Biochemist: How does a binder grip a surface where greasy side chains sit among glutamines and charged groups, which are costly to bury without partners? The target is a GntR family transcriptional regulator from Kitasatospora aureofaciens, and the binder is a 68-residue minibinder.

The target sequence: MIGFVLDGRSRVATYMQLVLQVKQALRVGLAQPGDQLPKVREVARALAINPNTVLKAYRELEHEGLAEGRPGVGTFLVGTLAGPSLQHQAELRAELVAWLDRARVAGLSRDDLSALIDTTVRAAFDAPTAVAARTTGGET

The starting design, our first baseline: SSGFVEMLRKRFREMSKEELSEFIEFLEDLRDLYRELYEASGNEEFKFIAKNFFLMSSEGLLVFREKN

Structure prediction before any mutation:
Amino acid sequence: MIGFVLDGRSRVATYMQLVLQVKQALRVGLAQPGDQLPKVREVARALAINPNTVLKAYRELEHEGLAEGRPGVGTFLVGTLAGPSLQHQAELRAELVAWLDRARVAGLSRDDLSALIDTTVRAAFDAPTAVAARTTGGET
Amino acid sequence: SSGFVEMLRKRFREMSKEELSEFIEFLEDLRDLYRELYEASGNEEFKFIAKNFFLMSSEGLLVFREKN
């Protein structure tokens, strides 16, 4: 049975490894709003890590609006990352994979692609232009 | 320890055998996508995310085999 898994060889910080696992479960709908995250002490014991690392992960999920602590009860998922239908996601993924292949063949460096992907994602989700285009002429 | 694992297993068990088969393929597609993103960018988070989807699909397959 899959639980939280740590990779000691990864450059990803331990607390972020926990955060990412929860976020991916939310993204694909295996975890949903209303689900309770495991107790901090149980996770820390199972993974043989400091409870403060697990607390940091749960606080990060709360900061992102994905979880909520309820005193004396536990930490509950309250947000979702689930996206469009599986078919739409598959189509979008195929397009992205094709684009990445072309960029790699064209010789874009790994660092250039990392920066391009990061800035493109930020532009797509934080861009005032996307909001302005939707509201047309009502921008203030 | 079993809370997060049991949450995931419940979702797999709630799916029909055909729904679970399609969902496993979806997880494998996500694994492949994040592997490509990692190879293109070098972003270690993408590598870790690809590993997560691989492990999820492996768990889905185990539950699939239990659904005789």

Structural biologist: All structures and outcomes here are computed predictions, untested by experiment.

Biochemist: Can you tell me whether Phe26Trp, Phe48Tyr and Glu59Gln together improve predicted affinity?

Structural biologist: No, predicted affinity drops. Trp26 in helix 2 hydrogen-bonds to target Gln89 but leaves Arg93. In helix 3, Tyr48 adds hydrogen bonds to target Gln21 and the Val5 backbone, while Gln59 loses target Met1 and a bond to the Ile2 backbone. The new bonds may not repay those losses.

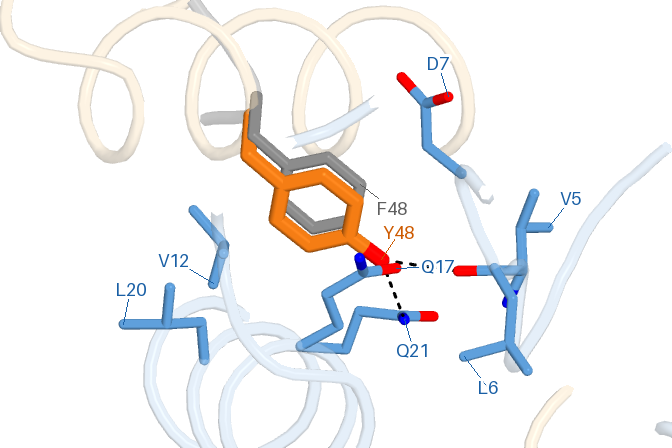
Phe48Tyr, with the old side chain gray, the new one orange, and target residues including Val5, Asp7 and Gln21 blue. These views use one predicted model apiece and draw its polar contacts as dashes; the text counts only contacts that most of the models share.

Biochemist: Would Arg11Thr, Phe12Asp and Glu59Met make a stronger or weaker candidate?

Structural biologist: Far weaker, the prediction suggests, with no reliable placement on the target. In the baseline, Arg11 and Phe12 of helix 1 cover target Leu30, Arg11 forms a salt bridge with target Asp35, and Glu59 holds target Ile2. Removing that bridge and putting a carboxylate beside leucine are both plausible causes.

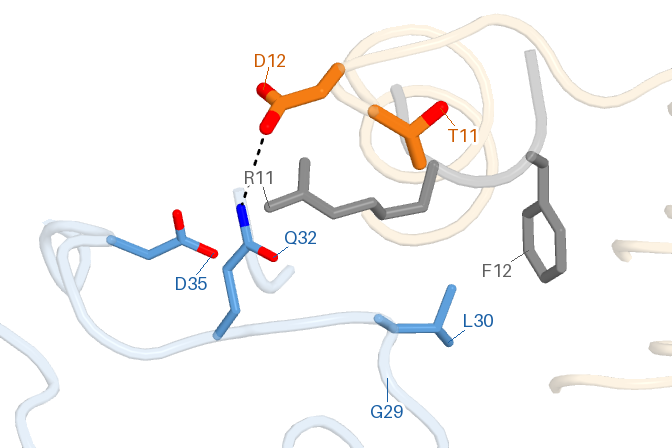
Arg11Thr and Phe12Asp near target Leu30, Gln32 and Asp35.

Biochemist: Does the binder's Leu30Ser swap help or hurt?

Structural biologist: It hurts predicted binding. This helix 2 leucine rests against target Arg93, which serine is probably too short to cover. Helix 1 also loses its contacts with target Ala31 and Gln32.

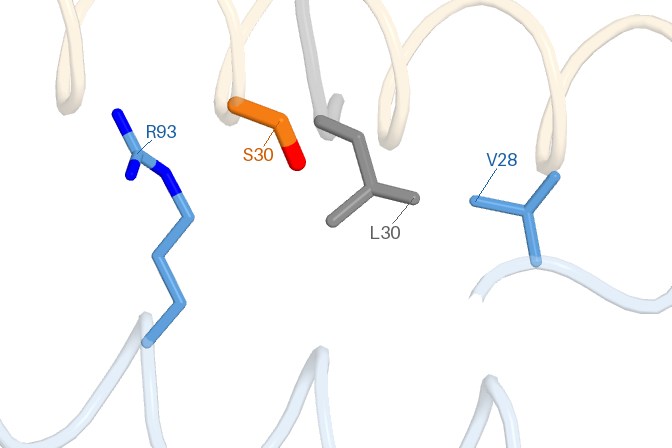
Leu30Ser with target Val28 and Arg93.

Biochemist: Do Phe4Leu, Glu6Tyr and Met15Ser enhance modelled affinity over the baseline?

Structural biologist: No, modelled affinity is greatly diminished, and the binding mode becomes uncertain. Phe4 in helix 1 nestles among target Gly3, Phe4, Val22, Ala25 and Pro38, whereas nearby Glu6 has no stable contact and the loop's Met15 only grazes target Leu30. I suspect the lost ring, though it isn't tested alone.

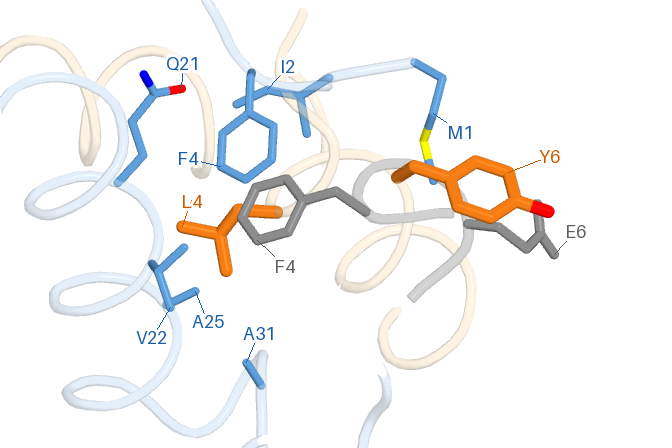
Phe4Leu and Glu6Tyr, overlaid on the earlier pose, near target Phe4, Val22 and Ala25.

Biochemist: Does predicted affinity improve with Arg9Leu and Glu45Gln?

Structural biologist: No, it is predicted to hold steady, so neither is kept. In helix 1, Leu9 meets target Ile2 where arginine only brushed Met1. Position 45 in helix 3 leans on target Leu20 either way, so its charge seems dispensable.

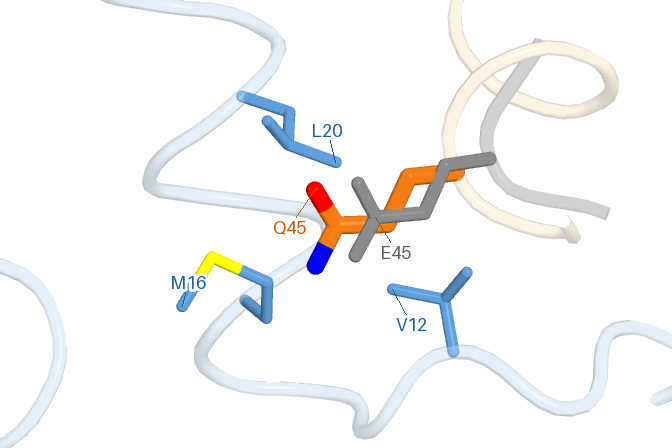
Glu45Gln beside target Val12, Met16 and Leu20.

Biochemist: Is a design with Glu44Leu, Glu45Pro and Met56Ala stronger or weaker?

Structural biologist: Much weaker in the prediction, and it finds no convincing pose. In the baseline's helix 3, Glu44 touches target Arg11, Glu45 touches target Leu20, and Met56 covers target Gln24, Ala25 and Leu30. Proline may disturb the helix, and alanine may leave a hollow.

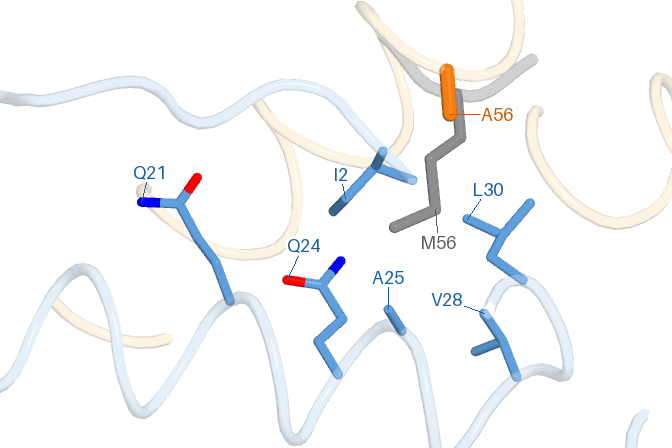
Met56Ala facing target Gln24, Ala25 and Leu30.

Biochemist: Say whether Ser41Gly helps or hurts.

Structural biologist: Neither, as computed. This helix 2 position trades a glancing contact with target Arg110 for a backbone hydrogen bond to Ser114. The starting design remains the baseline.

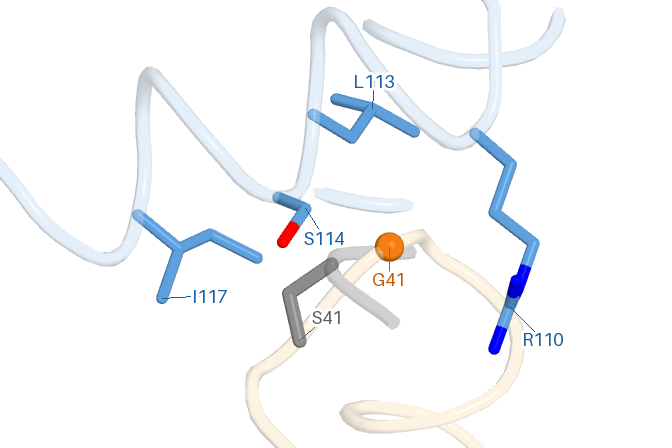
Ser41Gly near target Arg110 and Ser114.

Biochemist: Does Met56Phe show enhanced predicted affinity?

Structural biologist: Yes, predicted affinity is enhanced, and this becomes the baseline. Phe56 meets the same target residues, Gln24, Ala25 and Leu30, so a broad, rigid ring probably fills that patch better than flexible methionine. Binder Ser1 also gains a backbone hydrogen bond with target Gly3.

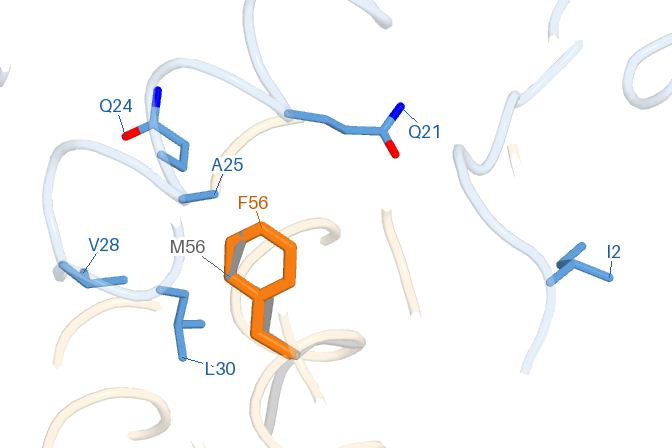
Met56Phe among target Gln24, Ala25, Val28 and Leu30.

Biochemist: Could you tell me whether Val5Tyr, Glu44Asp and Phe53Tyr improve computed affinity?

Structural biologist: Yes, computed affinity improves, and all three carry forward. In helix 3, Tyr53 keeps the ring against target Gln24 and Val28 and adds a hydrogen bond to Gln24, which suits a partly polar patch. Tyr5 in helix 1 shifts from the target's first three residues to its Val5, while Asp44 stays against target Arg11. No single swap can claim the gain.

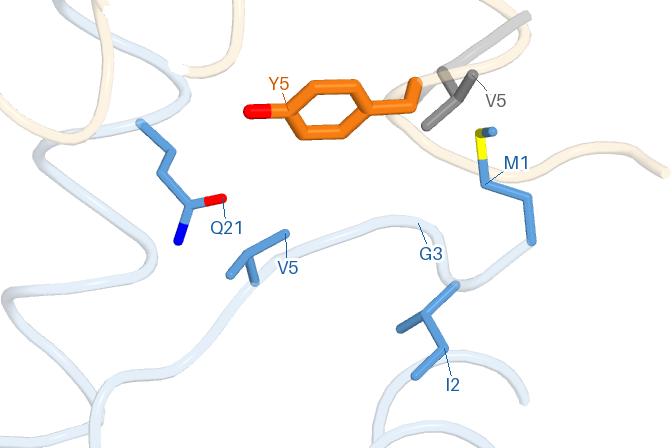
Val5Tyr with target Ile2, Gly3, Val5 and Gln21.

Biochemist: Would Phe4Gln with Ala40Glu be stronger or weaker?

Structural biologist: Far weaker, by prediction, and the binder shifts position. Gln4 makes a backbone hydrogen bond with target Gly3 but abandons the target's Phe4, Gln21, Val22 and Ala25. Glu40 in helix 2 loses alanine's contact with target Leu113. Both put polar groups at greasy contacts, so either could contribute.

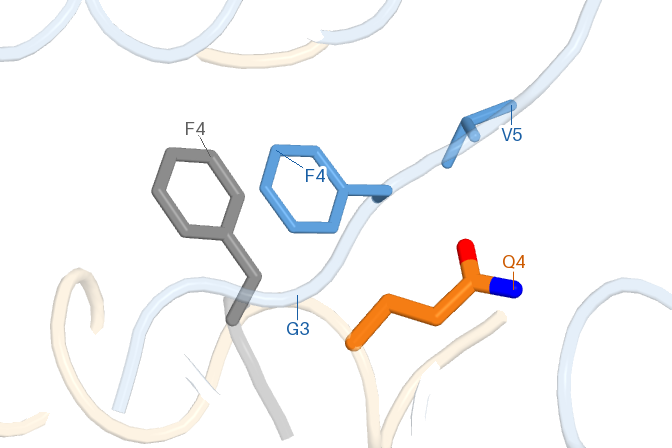
Phe4Gln near target Gly3, Phe4 and Val5, with the old binder overlaid on the new pose.

Biochemist: Does Phe26Leu hurt or help?

Structural biologist: Neither, in the prediction, so Phe26 stays. Leucine keeps target Leu86 and exchanges Val28 for Ala90, suggesting that a smaller hydrophobe can serve here.

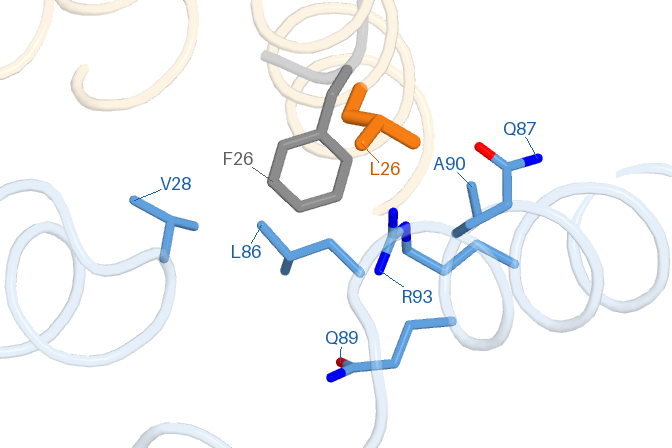
Phe26Leu among target Val28, Leu86 and Ala90.

Biochemist: Do Glu22Ala and Asn52Ile enhance expected affinity over the baseline?

Structural biologist: Yes, expected affinity rises, and both join the baseline. In helix 3, Asn52 reaches only target Gln21, whereas Ile52 spans Leu20, Gln21 and Gln24; even glutamines offer methylenes to a hydrophobe. Binder Tyr5 also gains target Phe4 and a hydrogen bond to Gln21. Position 22 in helix 2 has no lasting contact either way, so Ile52 is the likelier contributor, though unproven.

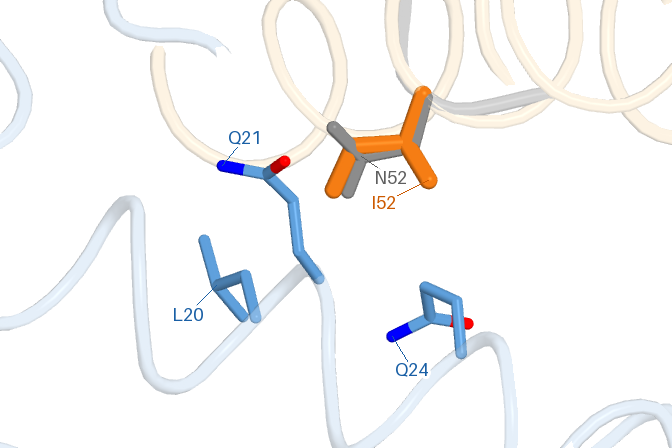
Asn52Ile against target Leu20, Gln21 and Gln24, with the old binder overlaid on the new pose.

Biochemist: Is predicted affinity improved by Leu27Asn, Leu33Ala and Phe64Tyr?

Structural biologist: No, predicted affinity falls. Leu27 in helix 2 presses on target Val28, which asparagine scarcely reaches. Positions 33 in helix 2 and 64 in helix 3 have no steady target partner before or after, but those swaps could affect the binder's own fold.

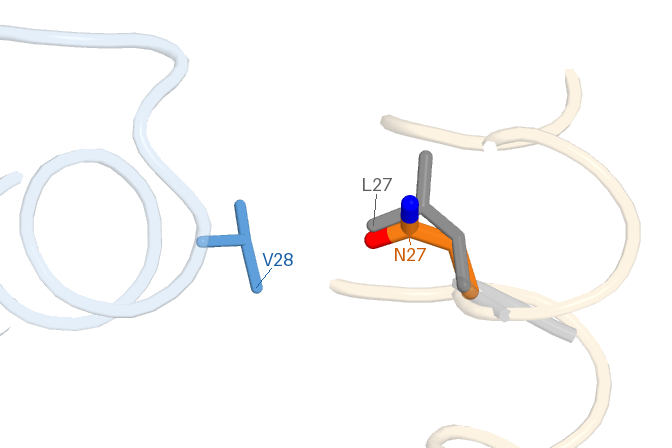
Leu27Asn beside target Val28, with the old binder overlaid on the new pose.

Biochemist: Would Lys51His and Ile52Tyr give a stronger or weaker candidate?

Structural biologist: Weaker, the prediction suggests. His51 in helix 3 gives up lysine's salt bridge with target Asp7. Tyr52 hydrogen-bonds to the backbone of target Gln17 but loses Gln24, and binder Phe48 slips off target Leu20. Lost charge pairing and extra bulk may both matter.

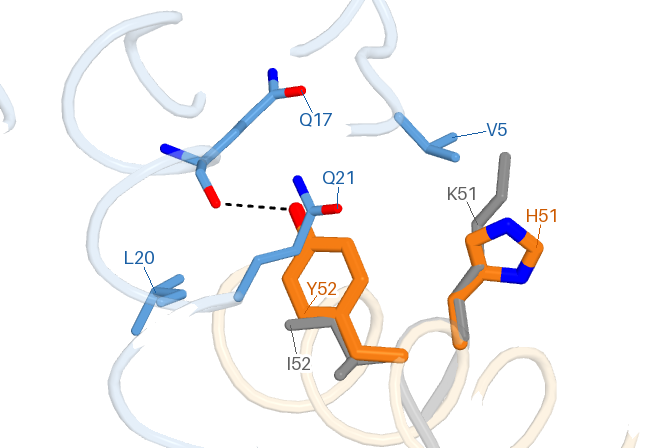
Ile52Tyr and Lys51His near target Val5, Gln17, Leu20 and Gln21, with the old binder overlaid on the new pose.

Biochemist: Say whether Leu8Val, Glu25Lys and Leu55Arg help or hurt.

Structural biologist: Neither, as modelled, and the baseline stands. Val8 in helix 1 still meets target Leu30, and position 25 in helix 2 stays clear of the target. Arg55 in helix 3 only skims target Val5, where leucine sat snugly. Binder Leu27 loses target Val28 while binder Leu33 gains target Leu96, so the changes may offset one another.

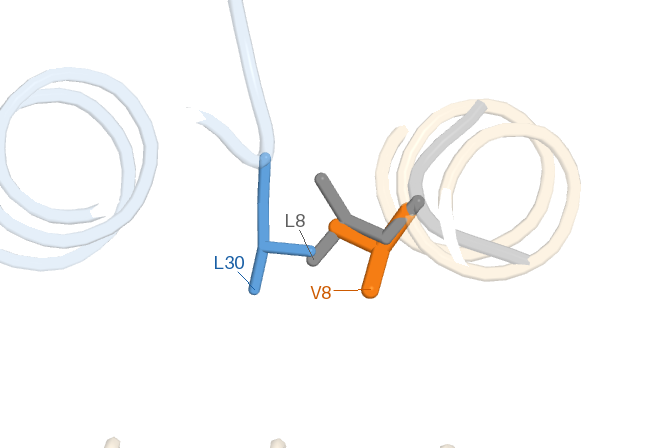
Leu8Val beside target Leu30, with the old binder overlaid on the new pose.

Biochemist: Does Phe4Leu with Tyr53Arg show enhanced computed affinity?

Structural biologist: No, computed affinity is sharply diminished. Leu4 reaches only target Ile2 and Gly3, leaving the pocket around Val22 and Ala25. Arg53 keeps a hydrogen bond to target Gln24 but loses the packing against Gln24 and Val28. Losing either aromatic face could be costly.

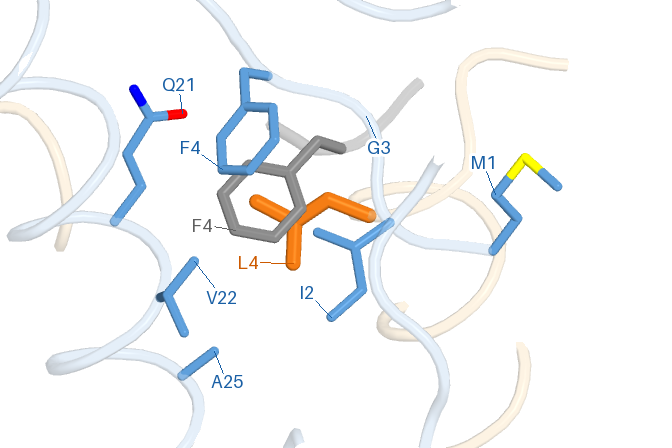
Phe4Leu with target Ile2, Gly3, Phe4, Val22 and Ala25.

Biochemist: Can you tell me whether Met7Ile improves predicted affinity?

Structural biologist: No, predicted affinity is steady, so Met7 stays. Ile7 in helix 1 keeps target Asp35 and adds Ala31, and binder Phe4 picks up target Pro38. The contacts don't explain why this brings no gain.

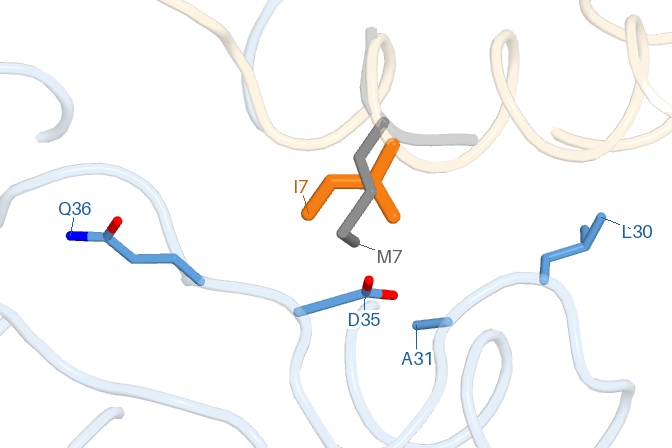
Met7Ile near target Ala31 and Asp35, with the old binder overlaid on the new pose.

Biochemist: Which design comes out best overall?

Structural biologist: The one carrying Val5Tyr, Glu22Ala, Glu44Asp, Asn52Ile, Phe53Tyr and Met56Phe. It is predicted to bind far better than the start, with a confidently modelled interface.

Its sequence: SSGFYEMLRKRFREMSKEELSAFIEFLEDLRDLYRELYEASGNDEFKFIAKIYFLFSSEGLLVFREKN

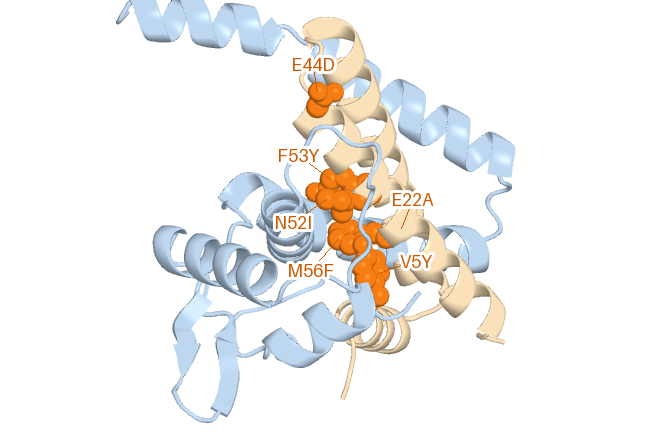
The whole final complex, with the target pale blue, the binder pale orange, and side chains that differ from the start as orange spheres.

Biochemist: So what does this target want from a binder?

Structural biologist: The predictions favor hydrophobic cover for the target's stretch from Leu20 to Leu30. On the binder, that means phenylalanine at 4 for the pocket around target Val22 and Ala25, and phenylalanine at 56, the only gain traced to a single swap. Isoleucine at 52 and tyrosines at 5 and 53, which both pack and hydrogen-bond to target glutamines, appear in the improved combinations. Leucines at binder positions 27 and 30 seem worth keeping, while 8 and 26 accept smaller hydrophobes.

Around that core, the predictions favor matched charges: binder Arg11 with target Asp35, binder Lys51 with target Asp7, and binder Asp44 with target Arg11. They disfavor replacing binder Phe4, since every design that does so fares far worse, though always alongside other swaps. They also argue against short polar side chains at hydrophobic contacts, and against giving up packing or a salt bridge for an extra hydrogen bond.